# Reshaping a minibinder against a Nonomuraea DUF3052 family protein

The target, a DUF3052 family protein from Nonomuraea, offers the binder a mixed surface: an acidic loop, a patch around a tryptophan, and a partly helical stretch near its C-terminus. A 70-residue minibinder starts out covering this site mainly with its first helix.

Target sequence: MVAVSDEAVEDGIADVLGVEPWMVVQTRNWSRPGDADFLGGVRAALERRCGGELLDESADEIVDVVLLCWRAEDGDADDLVDALMDAMGNLADFGRIWLITPDTGHDGQIDPDELAESVPTAGLVSILDVSLGDGRQAIKLMFPPWRQTRPLRVSAIRDELRRRGVGPSESGGSRSP

Starting binder: SSYEEKRLKSFERKLENFKNLFKKEKPEEGLTPEAFKKFLEEIGSNQPDLKYDSPEALKIKEKIFQEVLQ

A model of the two together, with the target as the first chain:
Amino acid sequence: MVAVSDEAVEDGIADVLGVEPWMVVQTRNWSRPGDADFLGGVRAALERRCGGELLDESADEIVDVVLLCWRAEDGDADDLVDALMDAMGNLADFGRIWLITPDTGHDGQIDPDELAESVPTAGLVSILDVSLGDGRQAIKLMFPPWRQTRPLRVSAIRDELRRRGVGPSESGGSRSP
Amino acid sequence: SSYEEKRLKSFERKLENFKNLFKKEKPEEGLTPEAFKKFLEEIGSNQPDLKYDSPEALKIKEKIFQEVLQ
């Protein structure tokens, strides 16, 4: 068993959040001083995973992942809905918001009834939650299935490269999700 | 910015991030067609409804060919 380094622990968080290389990741509400050390580690790990800097709230491009921090003192249910809707603004159809928030029983925990109301009010579904350690969790939020099937316009590049022998050129095979 | 412009911008960022990761892993090599093919497959896997049928998407295709297959 090899000793676990700070980078190895931090990279484990990128795995837990399902962040893949080249994903475009945006942070929102990440400036709370009490979270700076924790979020600094998360940022470093995600930038190593993605190969570039994370975007802040000012970015105006489609993102695959939004990491939104929220505590009960940040606002009421209506404020959380507003924050979620802002986070959704440039979110890809198959993208996700991770709501990073104090875990059950920890100071600053969002009222579970308010959370259960706010997520569907914003137009999202709650998929699952994971522990991030240090009294924090992340709740995975996505668009409902009927919004995830919008056609995208990048596939012609893939098809053209396949025709030129750069992409996979398998014929007759069945592909399963 | 229009939705298509935001998608193009996002794709360009993904490509730049990919190039950074590849260069970090193999600093002595140029970007190979095989590595670029894998990148495109991974983008497709993460966005399974990805379709490409507009003039804006053709511009993306041309940029990729100019940057990677030079």

However plausible, all structures and binding effects here are computed rather than measured. Mutations are always in the binder, and each candidate is compared with the baseline, the best design so far.

## 1. p.Lys6Ser + p.Ala57Gly

Is p.Lys6Ser + p.Ala57Gly a better, worse or equivalent binder? Worse, by prediction. In helix 1, Lys6 forms a salt bridge with target Asp60 and a hydrogen bond with target Asn90. The short serine loses both, although it bonds to the loop's backbone and binder Lys9 takes up Asp60. Position 57 makes no steady contact either way. The baseline stays.

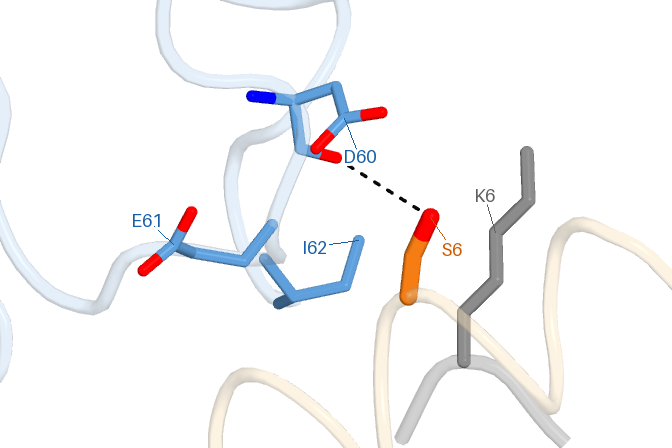
p.Lys6Ser beside target Asp60, Glu61 and Ile62, with the old side chain gray, the new one orange and target residues blue. Throughout, dashed lines are the polar contacts of just the one model drawn; the text follows the consensus of the predictions, so the two can differ.

## 2. p.Lys6Ser + p.Tyr52Gln

Does p.Lys6Ser + p.Tyr52Gln improve binding? No, predicted binding worsens. Ser6 again keeps the backbone hydrogen bond to target Ile62 but gives up the salt bridge, while Gln52 loses tyrosine's faint contact with target Leu152. Serine is the likely shared cause of both rejections, though it is never tested alone.

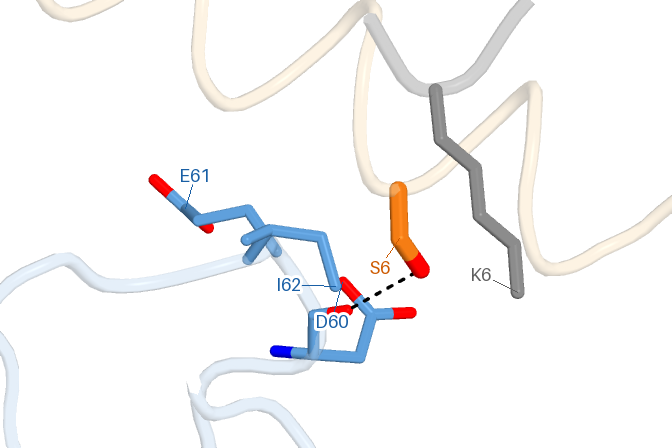
p.Lys6Ser near target Asp60, Glu61 and Ile62, with the old binder overlaid on the new pose.

## 3. p.Lys6Glu

Is p.Lys6Glu at least as good as the baseline? No, it is predicted to fall far short. No reliable bound arrangement emerges. The mutation puts a negative charge where lysine lies against target Asp60 and Glu61, so attraction probably turns into repulsion.

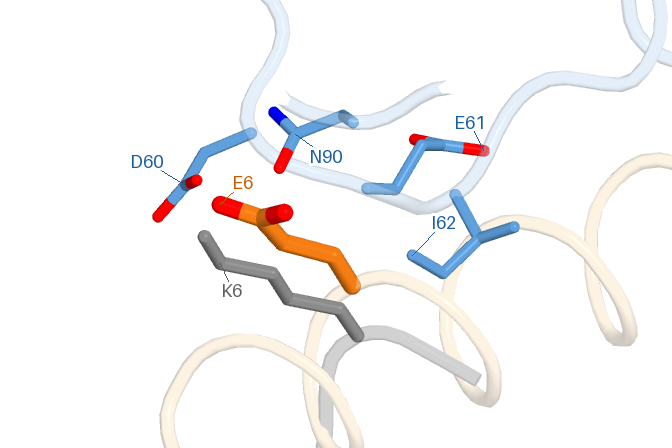
p.Lys6Glu overlaid on the earlier pose, beside target Asp60, Glu61, Ile62 and Asn90.

## 4. p.Lys6Ile + p.Asn17Tyr

How does p.Lys6Ile + p.Asn17Tyr alter recognition of the target? Modelled recognition worsens greatly, and the binder's placement becomes uncertain. Isoleucine cannot reproduce lysine's polar side-chain contacts, and tyrosine may be too bulky where Asn17 fits against target Trp22, Cys50 and Gly51. Their effects cannot be separated.

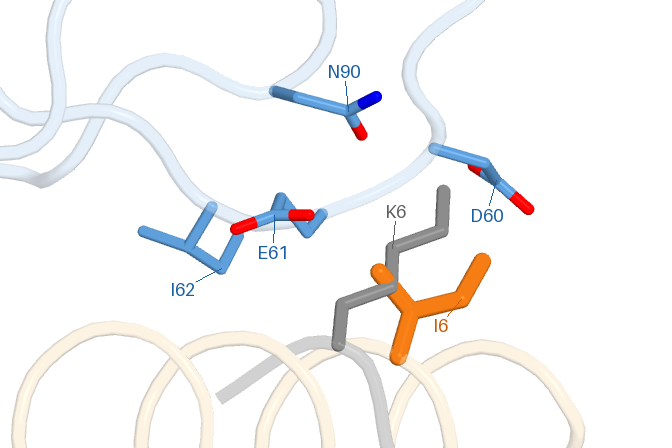
p.Lys6Ile overlaid on the earlier pose, beside target Asp60, Glu61, Ile62 and Asn90.

## 5. p.Arg13Asn + p.Tyr52Trp

Keep or toss p.Arg13Asn + p.Tyr52Trp? Toss; predicted binding is far worse, with no dependable structure of the complex. Arg13 lies along target Val24 and Leu55 and pairs with Glu61. Asparagine presumably lacks the reach and charge for that double role, though the larger ring at binder position 52 may also contribute.

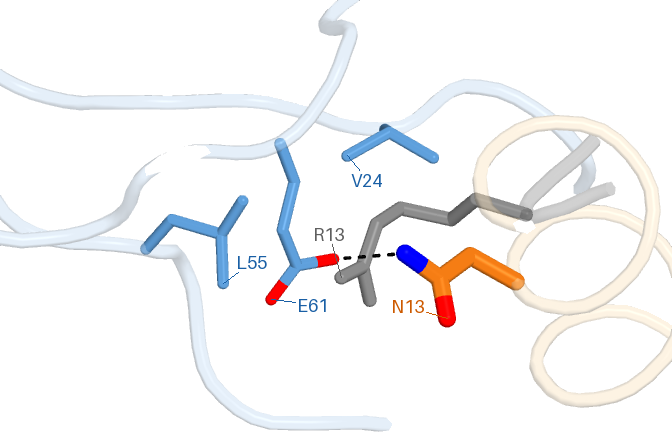
p.Arg13Asn with target Val24, Leu55 and Glu61.

## 6. p.Arg7Tyr + p.Glu16Gln

What would you anticipate from p.Arg7Tyr + p.Glu16Gln? The prediction is an improvement. Arg7 touches target Ile62 and Leu152, whereas Tyr7 keeps only Leu152, and position 16 has no steady contact before or after. The binder shifts, bringing its Glu4 and Leu8 against target Ile157 and bonding Glu4 to the backbone of target Arg153. This new seating may explain the gain. Both mutations enter the baseline.

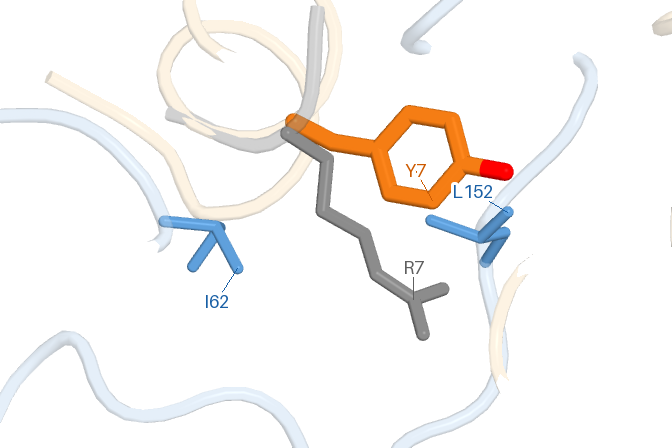
p.Arg7Tyr with target Ile62 and Leu152.

## 7. p.Leu8Met + p.Asp53Ile

Is p.Leu8Met + p.Asp53Ile better, worse or equivalent? Computed binding is about equivalent. Along the target helix, Met8 trades Ile157 for Arg164, while Ile53 in the binder's loop newly meets target Phe94. Binder Glu4 and Tyr7 lose contacts, perhaps cancelling the gains. Neither mutation is kept.

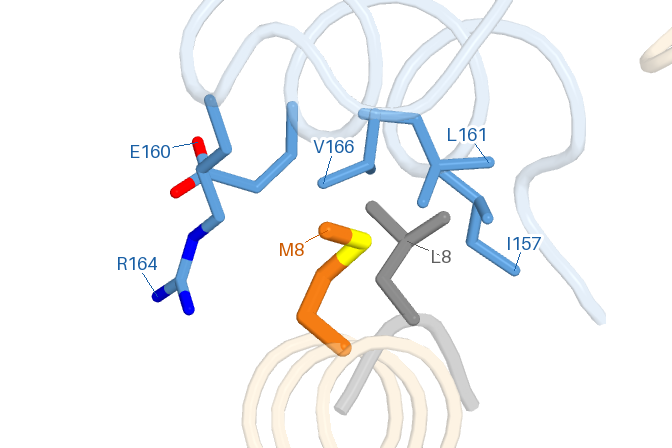
p.Leu8Met with target Ile157, Glu160, Leu161 and Arg164.

## 8. p.Glu4Arg + p.Lys6Ala

Does p.Glu4Arg + p.Lys6Ala strengthen binding? No, it is predicted to weaken it. Arg4 exchanges a salt bridge with target Arg153 for one with Glu160, but approaches the target's positive Arg163. Ala6 keeps the backbone bond to target Ile62 while losing Asp60 and Asn90. Either change could be costly.

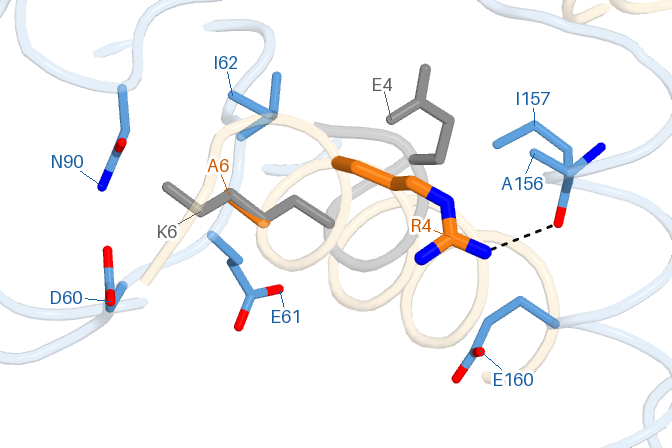
p.Lys6Ala and p.Glu4Arg with target residues including Asp60, Asn90, Ile157 and Glu160.

## 9. p.Phe18Met

Does p.Phe18Met clear the bar set by the baseline? Yes, and its predicted binding surpasses it. In helix 1, Phe18 rests on target Trp22, while Met18 reaches both Trp22 and Pro21. A flexible nonpolar chain may follow this patch better than a rigid ring. Binder Asn20 and Leu21 gain packing nearby, although Glu4 loses contacts. Met18 is carried forward.

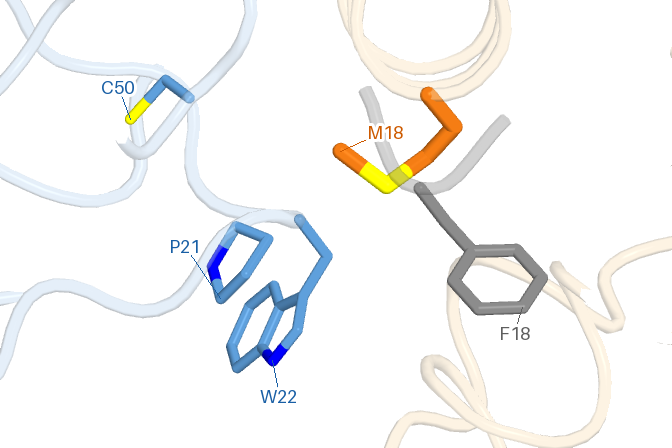
p.Phe18Met with target Pro21, Trp22 and Cys50.

## 10. p.Glu4Phe + p.Leu21Tyr

What does p.Glu4Phe + p.Leu21Tyr do to recognition? It worsens in the prediction. Phe4 gains contact with target Ile157 and Glu160. However, Leu21 nestles against target Pro21, Arg49, Cys50 and Gly51, and tyrosine retains only Pro21. That loss plausibly outweighs the new packing.

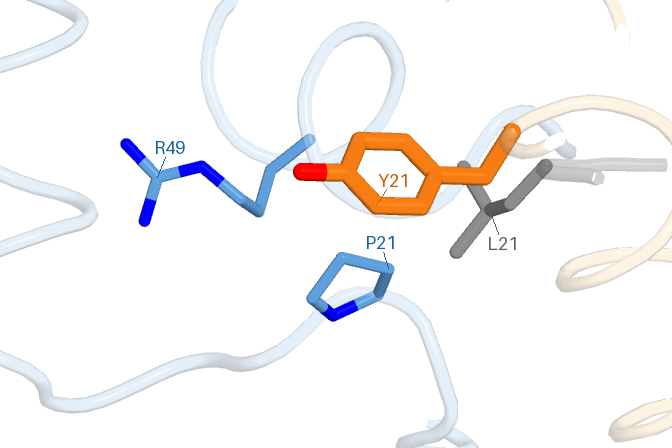
p.Leu21Tyr with target Pro21 and Arg49.

## 11. p.Lys61Met

Is p.Lys61Met one to keep or toss? Toss; modelled binding worsens. In this baseline, Lys61 of helix 3 has no steady target contact, and methionine only grazes target Ile157. The binder shifts, gaining contacts early in helix 1 and losing others farther along. These exchanges do not clearly explain the decline.

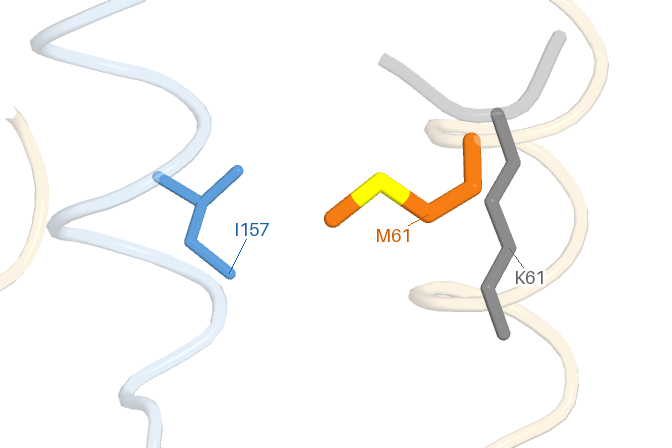
p.Lys61Met with target Ile157.

## 12. p.Lys14Arg + p.Gln47Tyr

What should we expect of p.Lys14Arg + p.Gln47Tyr? A decline in predicted binding. Arg14 preserves the salt bridge to target Asp64 but leans on Trp22 instead of Val24. Binder position 47 touches that tryptophan before and after. Binder Met18, Asn20 and Leu21 each lose some packing, suggesting that the larger side chains unsettle this patch.

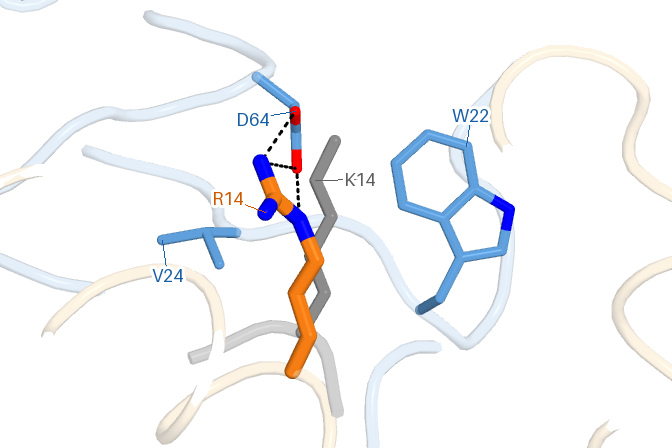
p.Lys14Arg with target Trp22, Val24 and Asp64.

## 13. p.Lys24Gln

Does p.Lys24Gln give a better, worse or equivalent binder? A roughly equivalent one, by prediction. Late in helix 1, Lys24 merely brushes target Arg48, and glutamine makes no lasting contact, so there seems little to lose. The baseline keeps lysine.

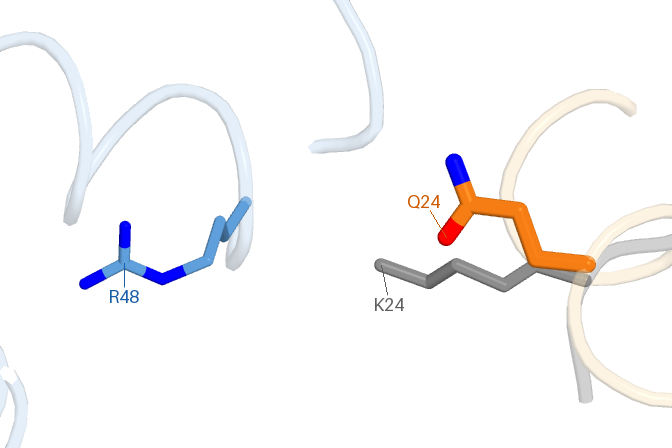
p.Lys24Gln with target Arg48.

## 14. p.Leu50Phe

Does p.Leu50Phe improve binding? No, the computed effect is roughly neutral. At this binder loop position, both side chains lie against target Trp22, and the ring finds no additional partner. Leucine stays.

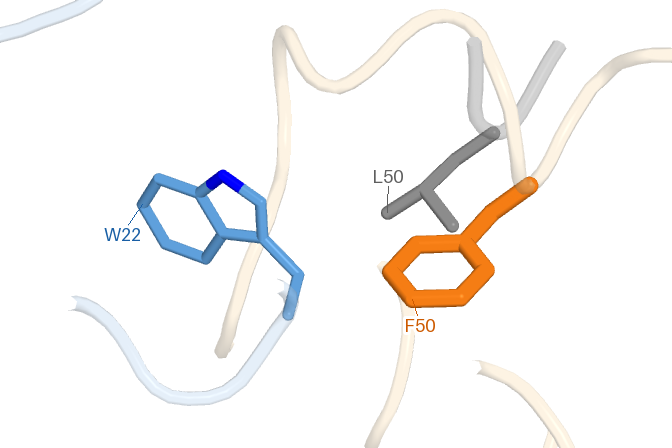
p.Leu50Phe with target Trp22.

## 15. p.Lys14Glu

Can p.Lys14Glu at least match the baseline? No, predicted binding falls far below it, and the binder cannot be placed with confidence. Lys14 touches target Val24 and forms a salt bridge with Asp64. Reversing its charge probably sets two acidic groups against each other.

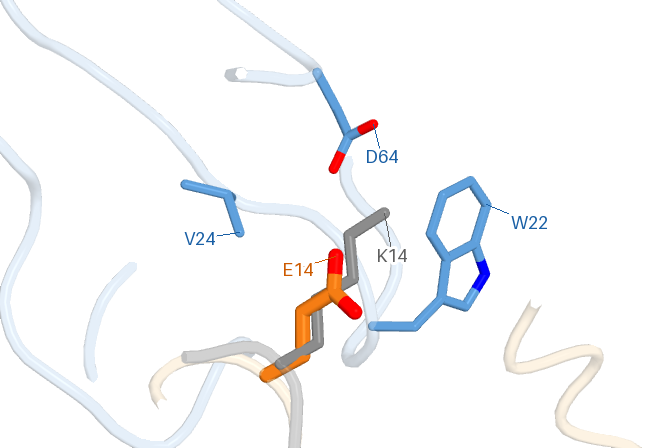
p.Lys14Glu overlaid on the earlier pose, beside target Trp22, Val24 and Asp64.

## 16. p.Ser45Ala + p.Glu56Ile

How does p.Ser45Ala + p.Glu56Ile affect recognition? Predicted recognition improves. Neither original residue touches the target steadily. Now Ala45 meets target Trp22, and Ile56 in helix 3 settles against target Val154, Ile157, Arg158 and Leu161. A branched hydrocarbon should suit that largely nonpolar face, though neither mutation is tested alone. Both join the baseline.

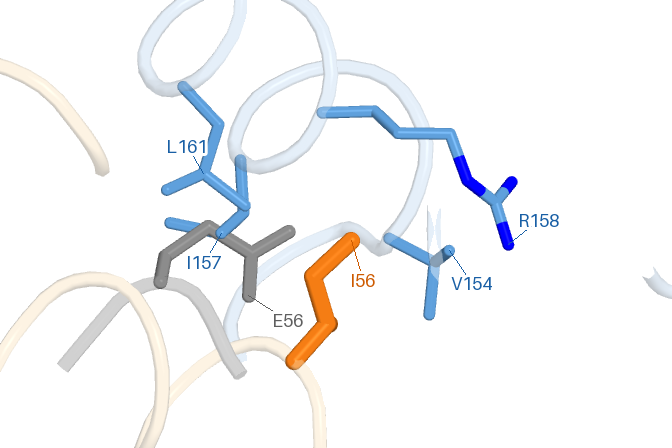
p.Glu56Ile with target Val154, Ile157, Arg158 and Leu161.

## 17. p.Tyr3Gln + p.Lys6Glu

Keep or toss p.Tyr3Gln + p.Lys6Glu? Toss; computed binding is far worse. Tyr3 contacts target Ile62, Arg150 and Leu152, whereas glutamine only skims Arg153. Glu6 loses target Asp60 and Asn90, and a new salt bridge from binder Lys9 to Asp60 does not rescue the design. Given candidate 3, the charge reversal could account for much of the drop.

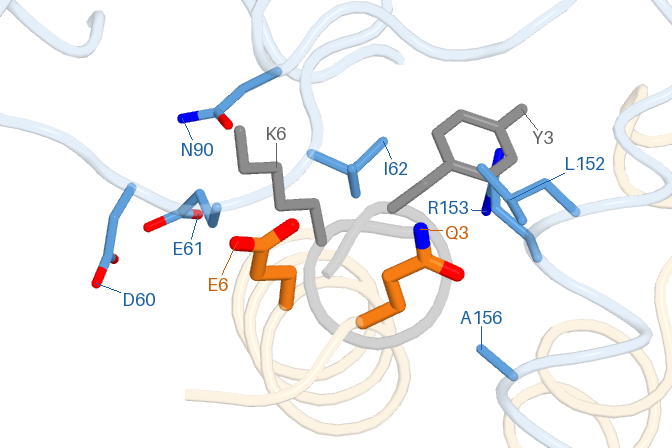
p.Lys6Glu and p.Tyr3Gln with target residues including Asp60, Ile62, Asn90 and Leu152.

## 18. p.Leu21Phe

What outcome would you anticipate for p.Leu21Phe? A large decline in predicted binding. Like tyrosine earlier, phenylalanine keeps target Pro21 but loses Arg49, Cys50 and Gly51. Since this lone mutation remains hydrophobic, the problem is probably shape: an aromatic ring seems to fit poorly where leucine sits. The baseline stands.

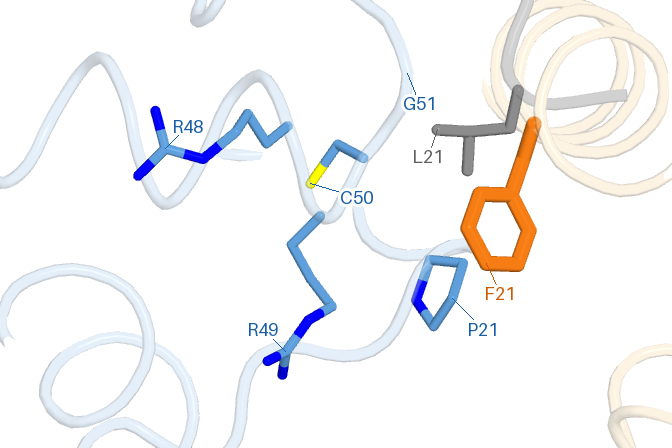
p.Leu21Phe with target Pro21, Arg48, Arg49, Cys50 and Gly51.

## What does this target want from a binder?

The best design carries p.Arg7Tyr + p.Glu16Gln + p.Phe18Met + p.Ser45Ala + p.Glu56Ile. Its predicted binding is far better than the starting binder's, and its interface is confidently modelled.

Final sequence: SSYEEKYLKSFERKLQNMKNLFKKEKPEEGLTPEAFKKFLEEIGANQPDLKYDSPIALKIKEKIFQEVLQ

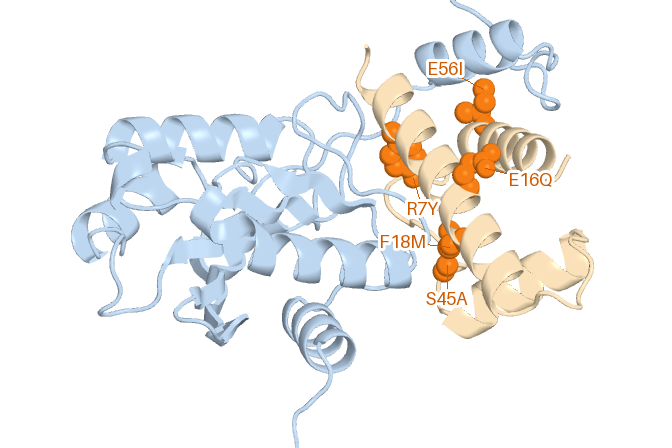
The final complex, with the target pale blue, the binder pale orange and side chains that differ from the start as orange spheres.

The predictions favor positive side chains on helix 1 facing the target's acidic loop: binder Lys6, Arg13 and Lys14 pair with target Asp60, Glu61 and Asp64, respectively. Every candidate that replaces one of them fares worse, although only the charge reversals at positions 6 and 14 are tested alone.

Around these charges, the predictions favor nonpolar side chains of suitable shape: flexible Met18 on target Trp22, and Leu21 against target Pro21 and Arg49 to Gly51. Binder Tyr3 and Tyr7 cover target Leu152, Ala45 adds to the tryptophan patch, and Ile56 meets the target helix around Ile157 and Leu161. Support for Tyr7, Ala45 and Ile56 comes only from paired mutations.

The clearest things to avoid, by prediction, are glutamate at binder position 6 or 14 and an aromatic ring at position 21. Extra hydrophobicity alone does not reliably help, and appears to pay where it fits the surface and leaves the salt bridges to the acidic loop intact.